Substitutions in a minibinder against bacterial pyruvate kinase

The target was a bacterial pyruvate kinase, possibly a single domain of it: MKEFDLDAALNGEPVKLRNGNKAFICYKLSDDYKYWDGSPINFNICGYILNFNGDIAILNTAWTTGGKWTIDEIKSDRDIIGMWEEPKISIEDLPKPFKPEENELYFYINNGCVCRNLFWNGFDENLAKNAQCFKTREDAQKWLDFMKSMME

The starting binder was: QSPFKSPEDKKEFSDFAEKKAKEFMKQAKEKAEESEEESSEESEEEAKLQALNNFQLALMKAYNKLVEEQ

Computed backbone of the complex, before any changes:
């Protein structure tokens, strides 16, 4: 994972938060500015946070110059931990297909959708022979996401 | 840690995936352009879904060849 690079972030490159969310930094306040009472503006890099679905989660927020969400030593889910990398599912992390047993629930991919079925007949056996059966929806989804990312 | 038989097989799978993804995507674009409605977003999306199905079949065949048997 690439280290947090404030200059890159200020040029529009997205950052990654500890909770996995994508965020953008829009501007940094000069260190010359203070609050009216003379106290420092600790949270001086400003931007917004996206949801996992790409919608705005937090429209206006700020971090310390080092990317911390809070001043204390406690790690926050919204700390900036590095630069955003498009999720490339590592081929080592791709879940192995499995051979379902009779009447076992399995998942497969068809026409860009994750589908489910019970393992029963020749259709199901053909999918298993072609390594197309997965134990969970999430396993099938990882393969689908990987294939979509490769075809962009 | 790795499901592949060797680091060379992992690289072979990765290279194959990249090559085939580009090949099937190129074919989908060509097929969409040859249709009477070649500029339609709906026709282009259908061609991409078919390419995705074909990519899956090629990719899982390669995966089975290169990964340790259970």
């Amino acid at each position: 994972m690439k280290e947090f690079d404030l200059d890159a972030a200020l040029n529009g490159e997205p950052v990654k938060l500890r909770n996995g969310n994508k965020a953008f930094i829009c501007y940094k306040l000069s260190d010359d500015y203070k609050y009216w009472d003379g106290s420092p503006i600790n949270f001086n890099i400003c931007g917004y946070i996206l949801n996992f679905n790409g919608d705005i989660a937090i429209l206006n927020t700020a971090w310390t110059t080092g990317g911390k969400w809070t001043i204390d030593e406690i790690k926050s889910d919204r700390d900036i931990i590095g630069m955003w990398e498009e999720p490339k599912i590592s081929i080592e992390d791709l879940p192995k297909p499995f051979k379902p047993e009779e009447n076992e629930l399995y998942f497969y991919i068809n026409n860009g959708c994750v589908c489910r079925n019970l393992f029963w007949n020749g259709f199901d056996e053909n999918l298993a022979k072609n390594a197309q059966c997965f134990k969970t929806r999430e396993d099938a989804q990882k393969w689908l996401d990987f294939m979509k990312s490769m075809m962009e | 840690q790795s499901p592949f038989k060797s680091p060379e097989d992992k690289k072979e799978f990765s290279d194959f995936a990249e090559k085939k993804a580009k090949e099937f995507m190129k074919q989908a674009k060509e097929k969409a352009e040859e249709s009477e409605e070649e500029s339609s977003e709906e026709s282009e999306e259908e061609a991409k879904l078919q390419a995705l199905n074909n990519f899956q079949l090629a990719l899982m065949k390669a995966y089975n060849k290169l990964v340790e048997e259970q």

All structures and effects on binding described here were computed predictions, not measurements.

The first trial made K10L/F13E/S14F/L52F in the starting binder, the initial reference. K10 had formed a salt bridge with target E92, F13 had rested against target I91 and W143, S14 had grazed I91, and L52 had met target M147 and M151. The variant looked like a far worse binder in the prediction, and could not be placed reliably on the target. Putting a charge in place of F13 at a hydrophobic contact was a plausible cause, though not an isolated one.

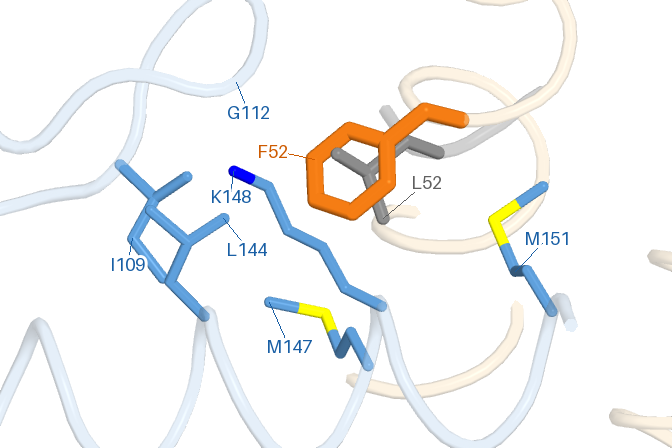
L52F is shown near target L144, M147, K148 and M151, with the old side chain gray, the new one orange and target residues blue. The close-ups each come from a single predicted structure, whose polar contacts are dashed; the text follows the consensus of the predictions, so the two can differ.

Trial 2 made N64M in the second helix, where the asparagine had only brushed target K129 and A131. Predicted binding went up, and the variant became the reference. M64 lay against P97 and A131, suggesting that a flexible nonpolar chain suited this patch better than a short amide. Binder F13 also gained target F146, L57 reached N130, and Y63 formed a hydrogen bond to the L94 backbone.

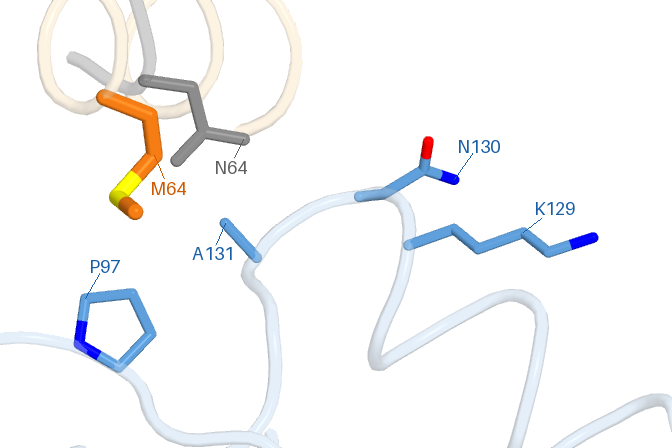
N64M is shown with target P97, K129, N130 and A131.

Trial 3 made A21L in the first helix, where the alanine had sat against target M150 and M151. The predicted effect was much weaker binding. The leucine kept both partners and binder A17 gained M150, but L52 and F55 lost M151. The larger side chain probably crowded the site and held the second helix away from that methionine.

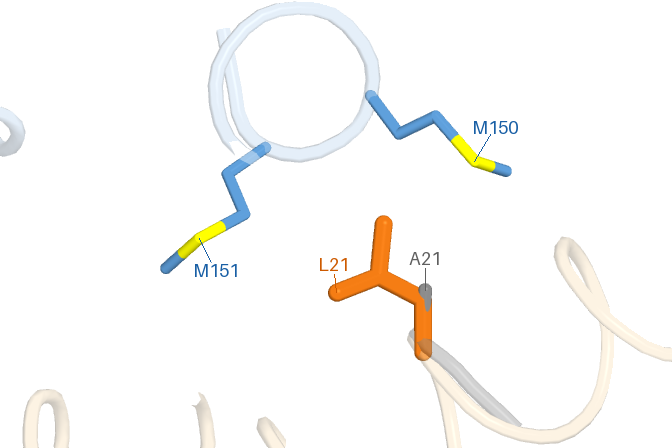
A21L is shown by target M150 and M151, with the old binder laid onto the new pose.

Trial 4 combined P3N/K10M/E69P/Q70N. P3 had touched target E92, K10 had contacted I91 and paired with E92, and the tail residues E69 and Q70 had skimmed K96. Modelled binding was better, and all four substitutions entered the reference. N3 hydrogen-bonded to the target's L94 backbone and leaned on K96, M10 touched E92 without a salt bridge, and the tail positions stayed marginal. The new hydrogen bond may have anchored the N-terminal loop, but the gain belonged to the set.

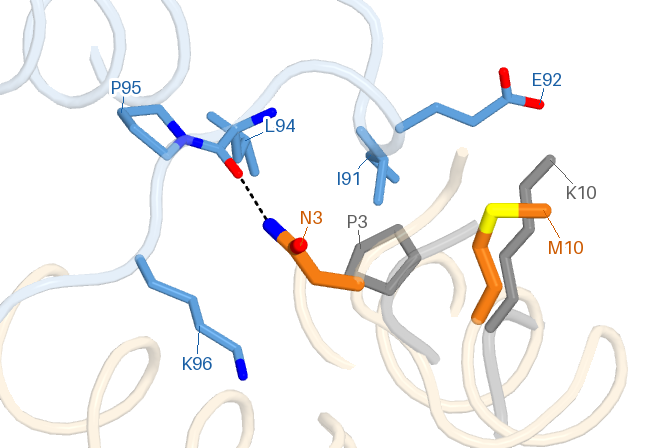
K10M and P3N are shown with target I91, E92, L94, P95 and K96.

Trial 5 made N3D/A21W/L57H/L59Y. N3 had held target L94 and K96, A21 had faced M150 and M151, L57 had touched N130, and L59 had nestled among W143, F146 and M147. The change was predicted to hurt binding badly, and no dependable complex emerged. Tryptophan probably overfilled a position where even leucine had fared poorly, though the other substitutions could have contributed.

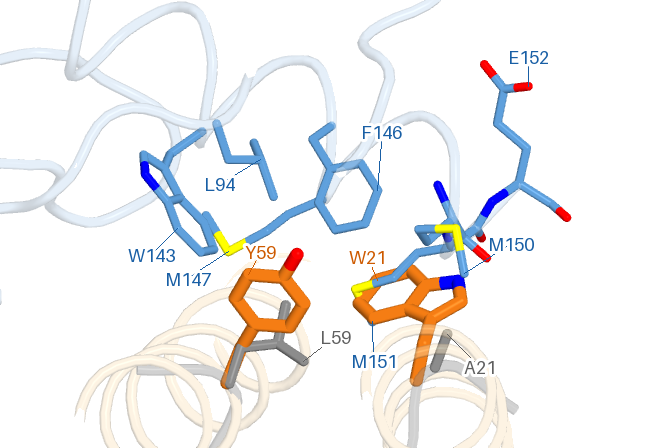
L59Y and A21W are shown near target W143, F146, M147, M150 and M151, with the variant laid onto the earlier design's pose.

Trial 6 made F24W/L52I/F55P/Y63N. F24 had been at the edge of target M151, while L52 and F55 had covered M147 and M151, with F55 also reaching M150. Y63 had bonded to the L94 backbone and contacted K96, P97 and W143. The variant was modelled as a far poorer binder than the reference, with no convincing placement. Two large aromatic side chains were gone, and proline may have disrupted the second helix.

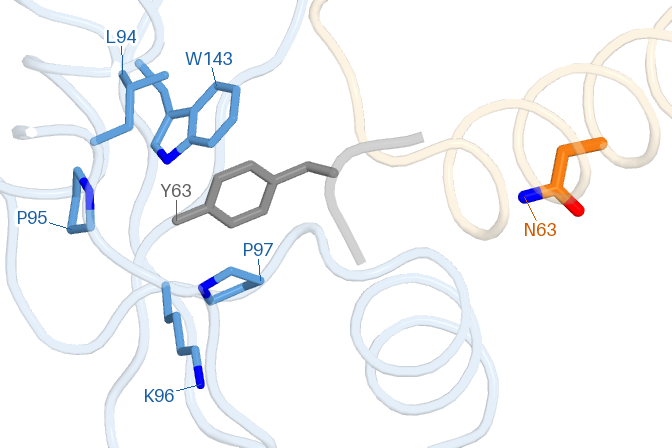
Y63N is shown near target L94, K96, P97 and W143, with the variant laid onto the earlier design's pose.

Trial 7 made M10L/A51F/M60F/P69A. M10 had touched target E92, A51 and P69 had grazed M151 and K96 respectively, and M60 had lain across P97, A131 and W143. Computed binding fell steeply. L10 kept E92, F51 reached M151, and A69 had no lasting partner. F60 kept W143 but exchanged P97 and A131 for Q132 and F134. The F13–F146, F55–M151 and L57–N130 contacts with the target disappeared, so the added rings may have unseated the helices.

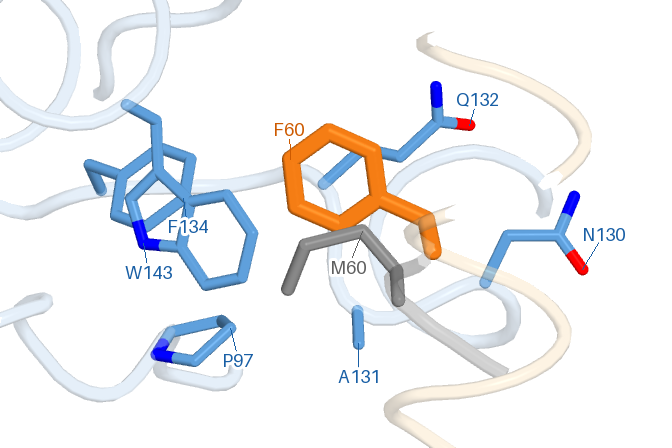
M60F is shown with target P97, A131, Q132, F134 and W143.

Trial 8 made N3W/M10H/A21M/F55Y. N3 had engaged target L94 and K96, M10 had met E92, and A21 and F55 had shared M150 and M151, with F55 also on M147. Binding was expected to weaken. H10 gained I91 and a hydrogen bond to E92, but W3 lost the backbone bond. M21 kept its partners, whereas Y55 retained only M147 and binder E18 and L52 lost M150 and M151 respectively. Extra bulk around the target's methionines was a likely problem.

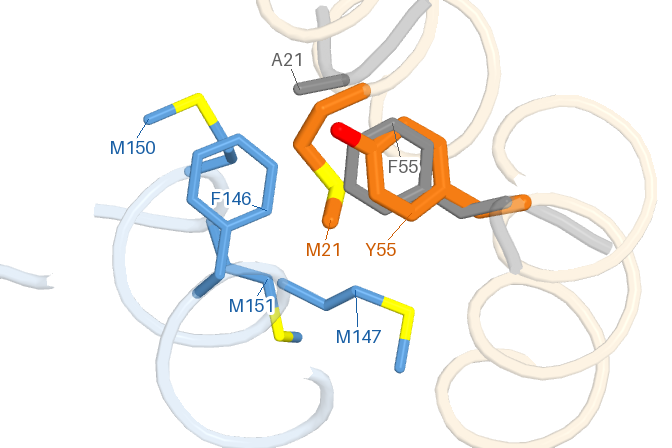
F55Y and A21M are shown with target F146, M147, M150 and M151.

Trial 9 made M60L alone, replacing the methionine that had spanned target P97, A131 and W143. Predicted binding was essentially unaffected, and the reference stayed. L60 gave up P97 for Q132 and F134, and binder Q56 gained a hydrogen bond to the target's I109 backbone, while N3 lost K96. The site apparently accepted either aliphatic side chain.

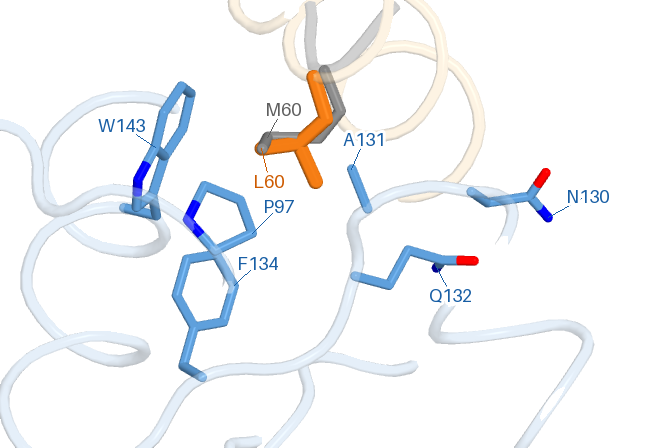
M60L is shown with target P97, A131, Q132, F134 and W143.

Trial 10 made A21V/M25V/Y63L/N70Y. A21 had met target M150 and M151, M25 had met M151, Y63 had contacted L94, K96, P97 and W143, and N70 had brushed K96. The change was predicted to hurt binding greatly. Both valines kept their partners, and Y70 reached target F98, K99 and A128, adding backbone hydrogen bonds. However, L63 lost K96 and the bond to L94, and binder N53 lost its bond to the N111 backbone. New tail contacts seemingly could not offset central losses or the poor helix propensity of valine.

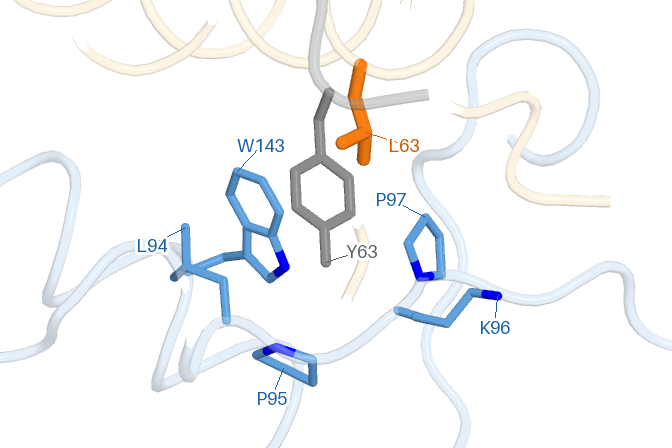
Y63L is shown with target L94, K96, P97 and W143.

Trial 11 made A17W/E18R/A51P/E68Y. A17 had lightly touched target F146 and M150, E18 had rested on M150, A51 had grazed M151, and the E68 backbone had hydrogen-bonded to K96. The variant was predicted to bind far less well, and its position on the target was uncertain. A helical proline or an oversized tryptophan could have been responsible.

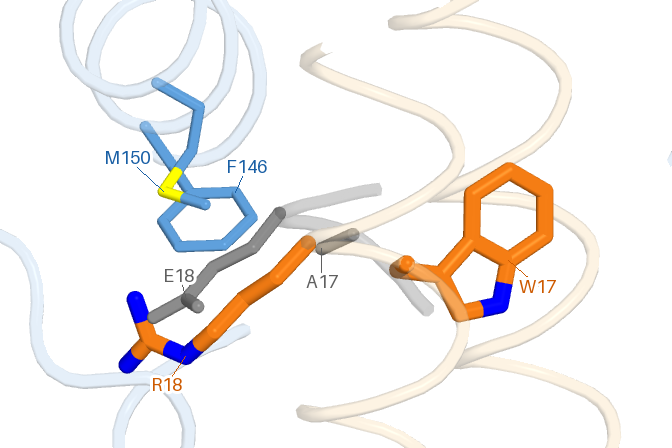
E18R and A17W are shown near target F146 and M150, with the variant laid onto the earlier design's pose.

Trial 12 made S14A/L57G/M60L/E68V. S14 had skimmed target I91, L57 had touched N130, M60 had covered P97, A131 and W143, and E68 had bonded to K96. Modelled binding was flat, so the reference was retained. A14 stayed marginal and G57 only brushed Q132, while L60 added Q132 and F134. V68 preserved the hydrogen bond, which came from its backbone. The side chains at 14, 57 and 68 appeared dispensable in this combination.

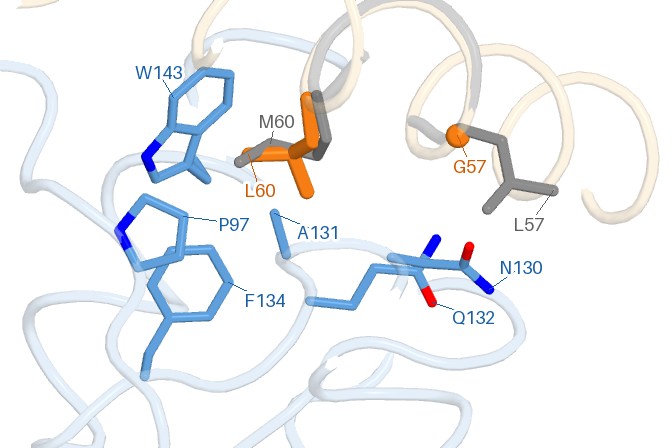
M60L and L57G are shown with target P97, N130, A131, Q132, F134 and W143.

Trial 13 made A17V/A51M/N53L/L59F. The alanines had sat at the fringe of target F146, M150 and M151, N53 had hydrogen-bonded to N111 and its backbone, and L59 had contacted W143, F146 and M147. The computed result was weaker binding. V17 and M51 made fuller contact, but L53 had no stable partner, F59 traded W143 for M150, and binder Q56 lost I109. Added hydrophobic surface may not have repaid the lost hydrogen bonds and the shift at 59.

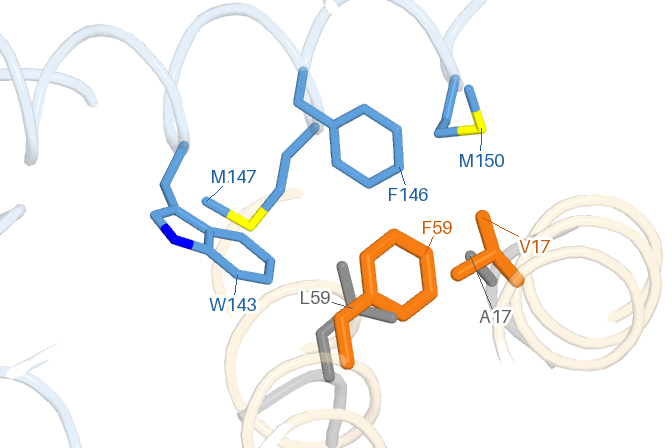
L59F and A17V are shown with target W143, F146, M147 and M150.

Trial 14 made N3D/L49F/L52F/Q56R. N3 had engaged target L94 and K96, L49 had touched N111, L52 had met M147 and M151, and Q56 had lain against I109 and M147. Computed binding was much worse. F52 added L144 and K148, and R56 hydrogen-bonded to Q132. But D3 lost the L94 bond, F49 scarcely reached N111, N53 lost the N111 backbone, and L59 left W143. The larger residues may have levered the second helix out of place.

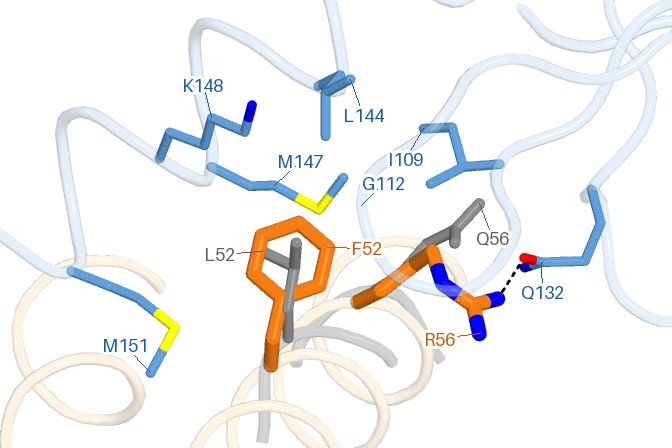
L52F and Q56R are shown with target I109, Q132, L144, M147, K148 and M151.

Trial 15 made M10F/L49M/L57F/L59V. The old residues had touched target E92, N111 and N130 respectively, with L59 among W143, F146 and M147. The change was predicted to hurt binding. F10 added I91, M49 kept N111 and F57 added Q132, but V59 held only M147 and binder M60 lost P97. Valine was probably too short to reach the target's aromatic rings.

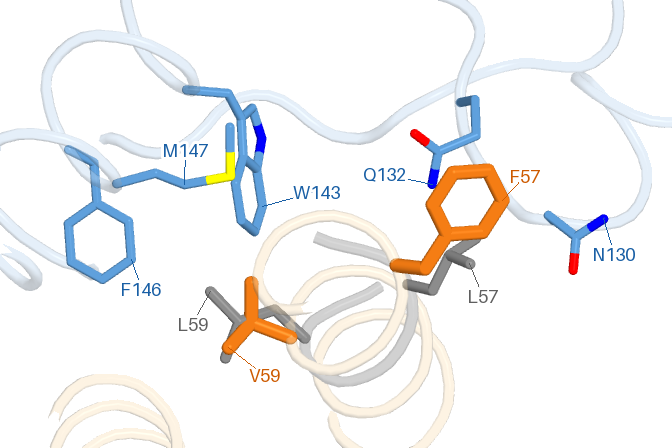
L59V and L57F are shown with target N130, Q132, W143, F146 and M147.

Trial 16 made N3S/M10K/F55W/P69D. N3 had held target L94 and K96, M10 had touched E92, F55 had covered M147, M150 and M151, and P69 had grazed K96. The prediction showed a far weaker binder. K10 restored the E92 salt bridge, but S3 lost the backbone bond, W55 lost M150, D69 found no consistent partner, and Y63 lost P97. The salt bridge did not rescue the set, and tryptophan may have fitted the methionines poorly.

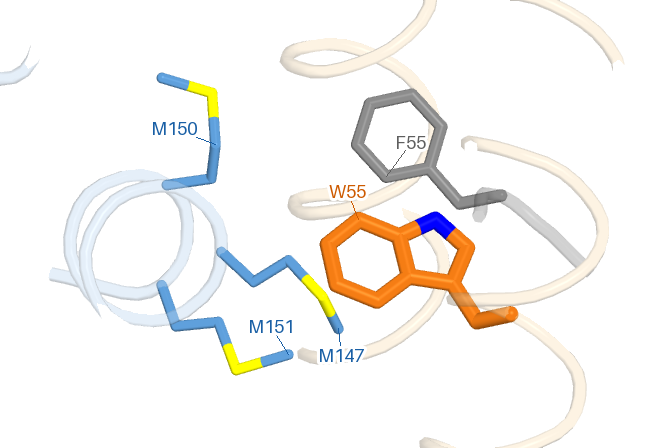
F55W is shown with target M147, M150 and M151.

Trial 17 made L49N, where the leucine had rested against target N111. Predicted binding was about level, and the substitution was not kept. N49 still touched N111, while binder A17 gained F146 and L52 lost M151. This peripheral position apparently did not need to be hydrophobic.

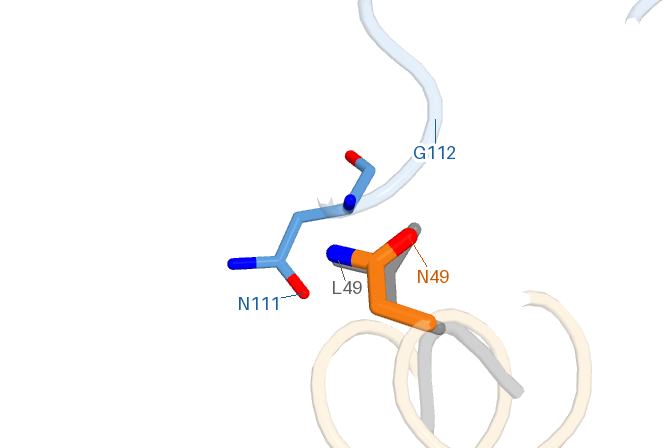
L49N is shown with target N111 and G112.

The best design was the reference from trial 4, carrying P3N/K10M/N64M/E69P/Q70N. It had a confidently modelled interface and was predicted to bind far better than the start.

Its sequence was: QSNFKSPEDMKEFSDFAEKKAKEFMKQAKEKAEESEEESSEESEEEAKLQALNNFQLALMKAYMKLVEPN

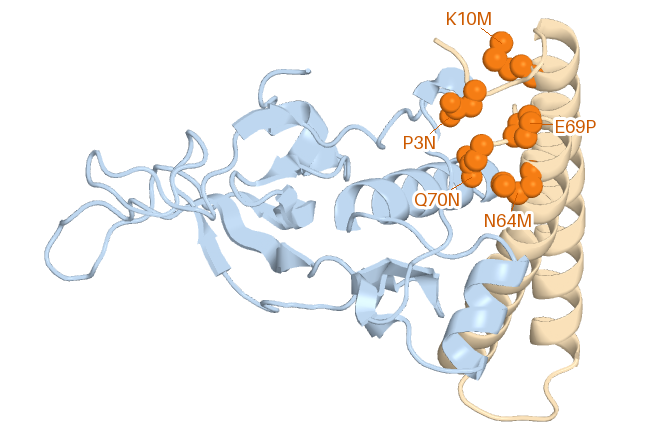
The final complex is shown with the target pale blue, the binder pale orange and the side chains that differ from the start as orange spheres.

The predictions favored a closely fitted hydrophobic face against the target helix bearing W143, F146, M147, M150 and M151. On the binder, that meant an aromatic F13, a small A21, leucines at 52 and 59, and phenylalanine at 55. Near target P97 and A131, they favored methionine over asparagine at 64 and accepted methionine or leucine at 60. Around this core, the best design held the target's loops through hydrogen bonds from N3 and Y63 to L94 and from N53 to N111. Positions 49, 57 and 68 looked tolerant, and the E92 salt bridge was not required.

The predictions disfavored enlarging A21, and sets that put proline in a helix, resized F55 or L59, or removed the hydrogen-bonding side chains at 3, 53 or 63. Of the preferences for one residue over another, only those at 21 and 64 rested on single substitutions. The rest were inferred from combinations, in which extra bulk often gained local contacts while displacing established ones.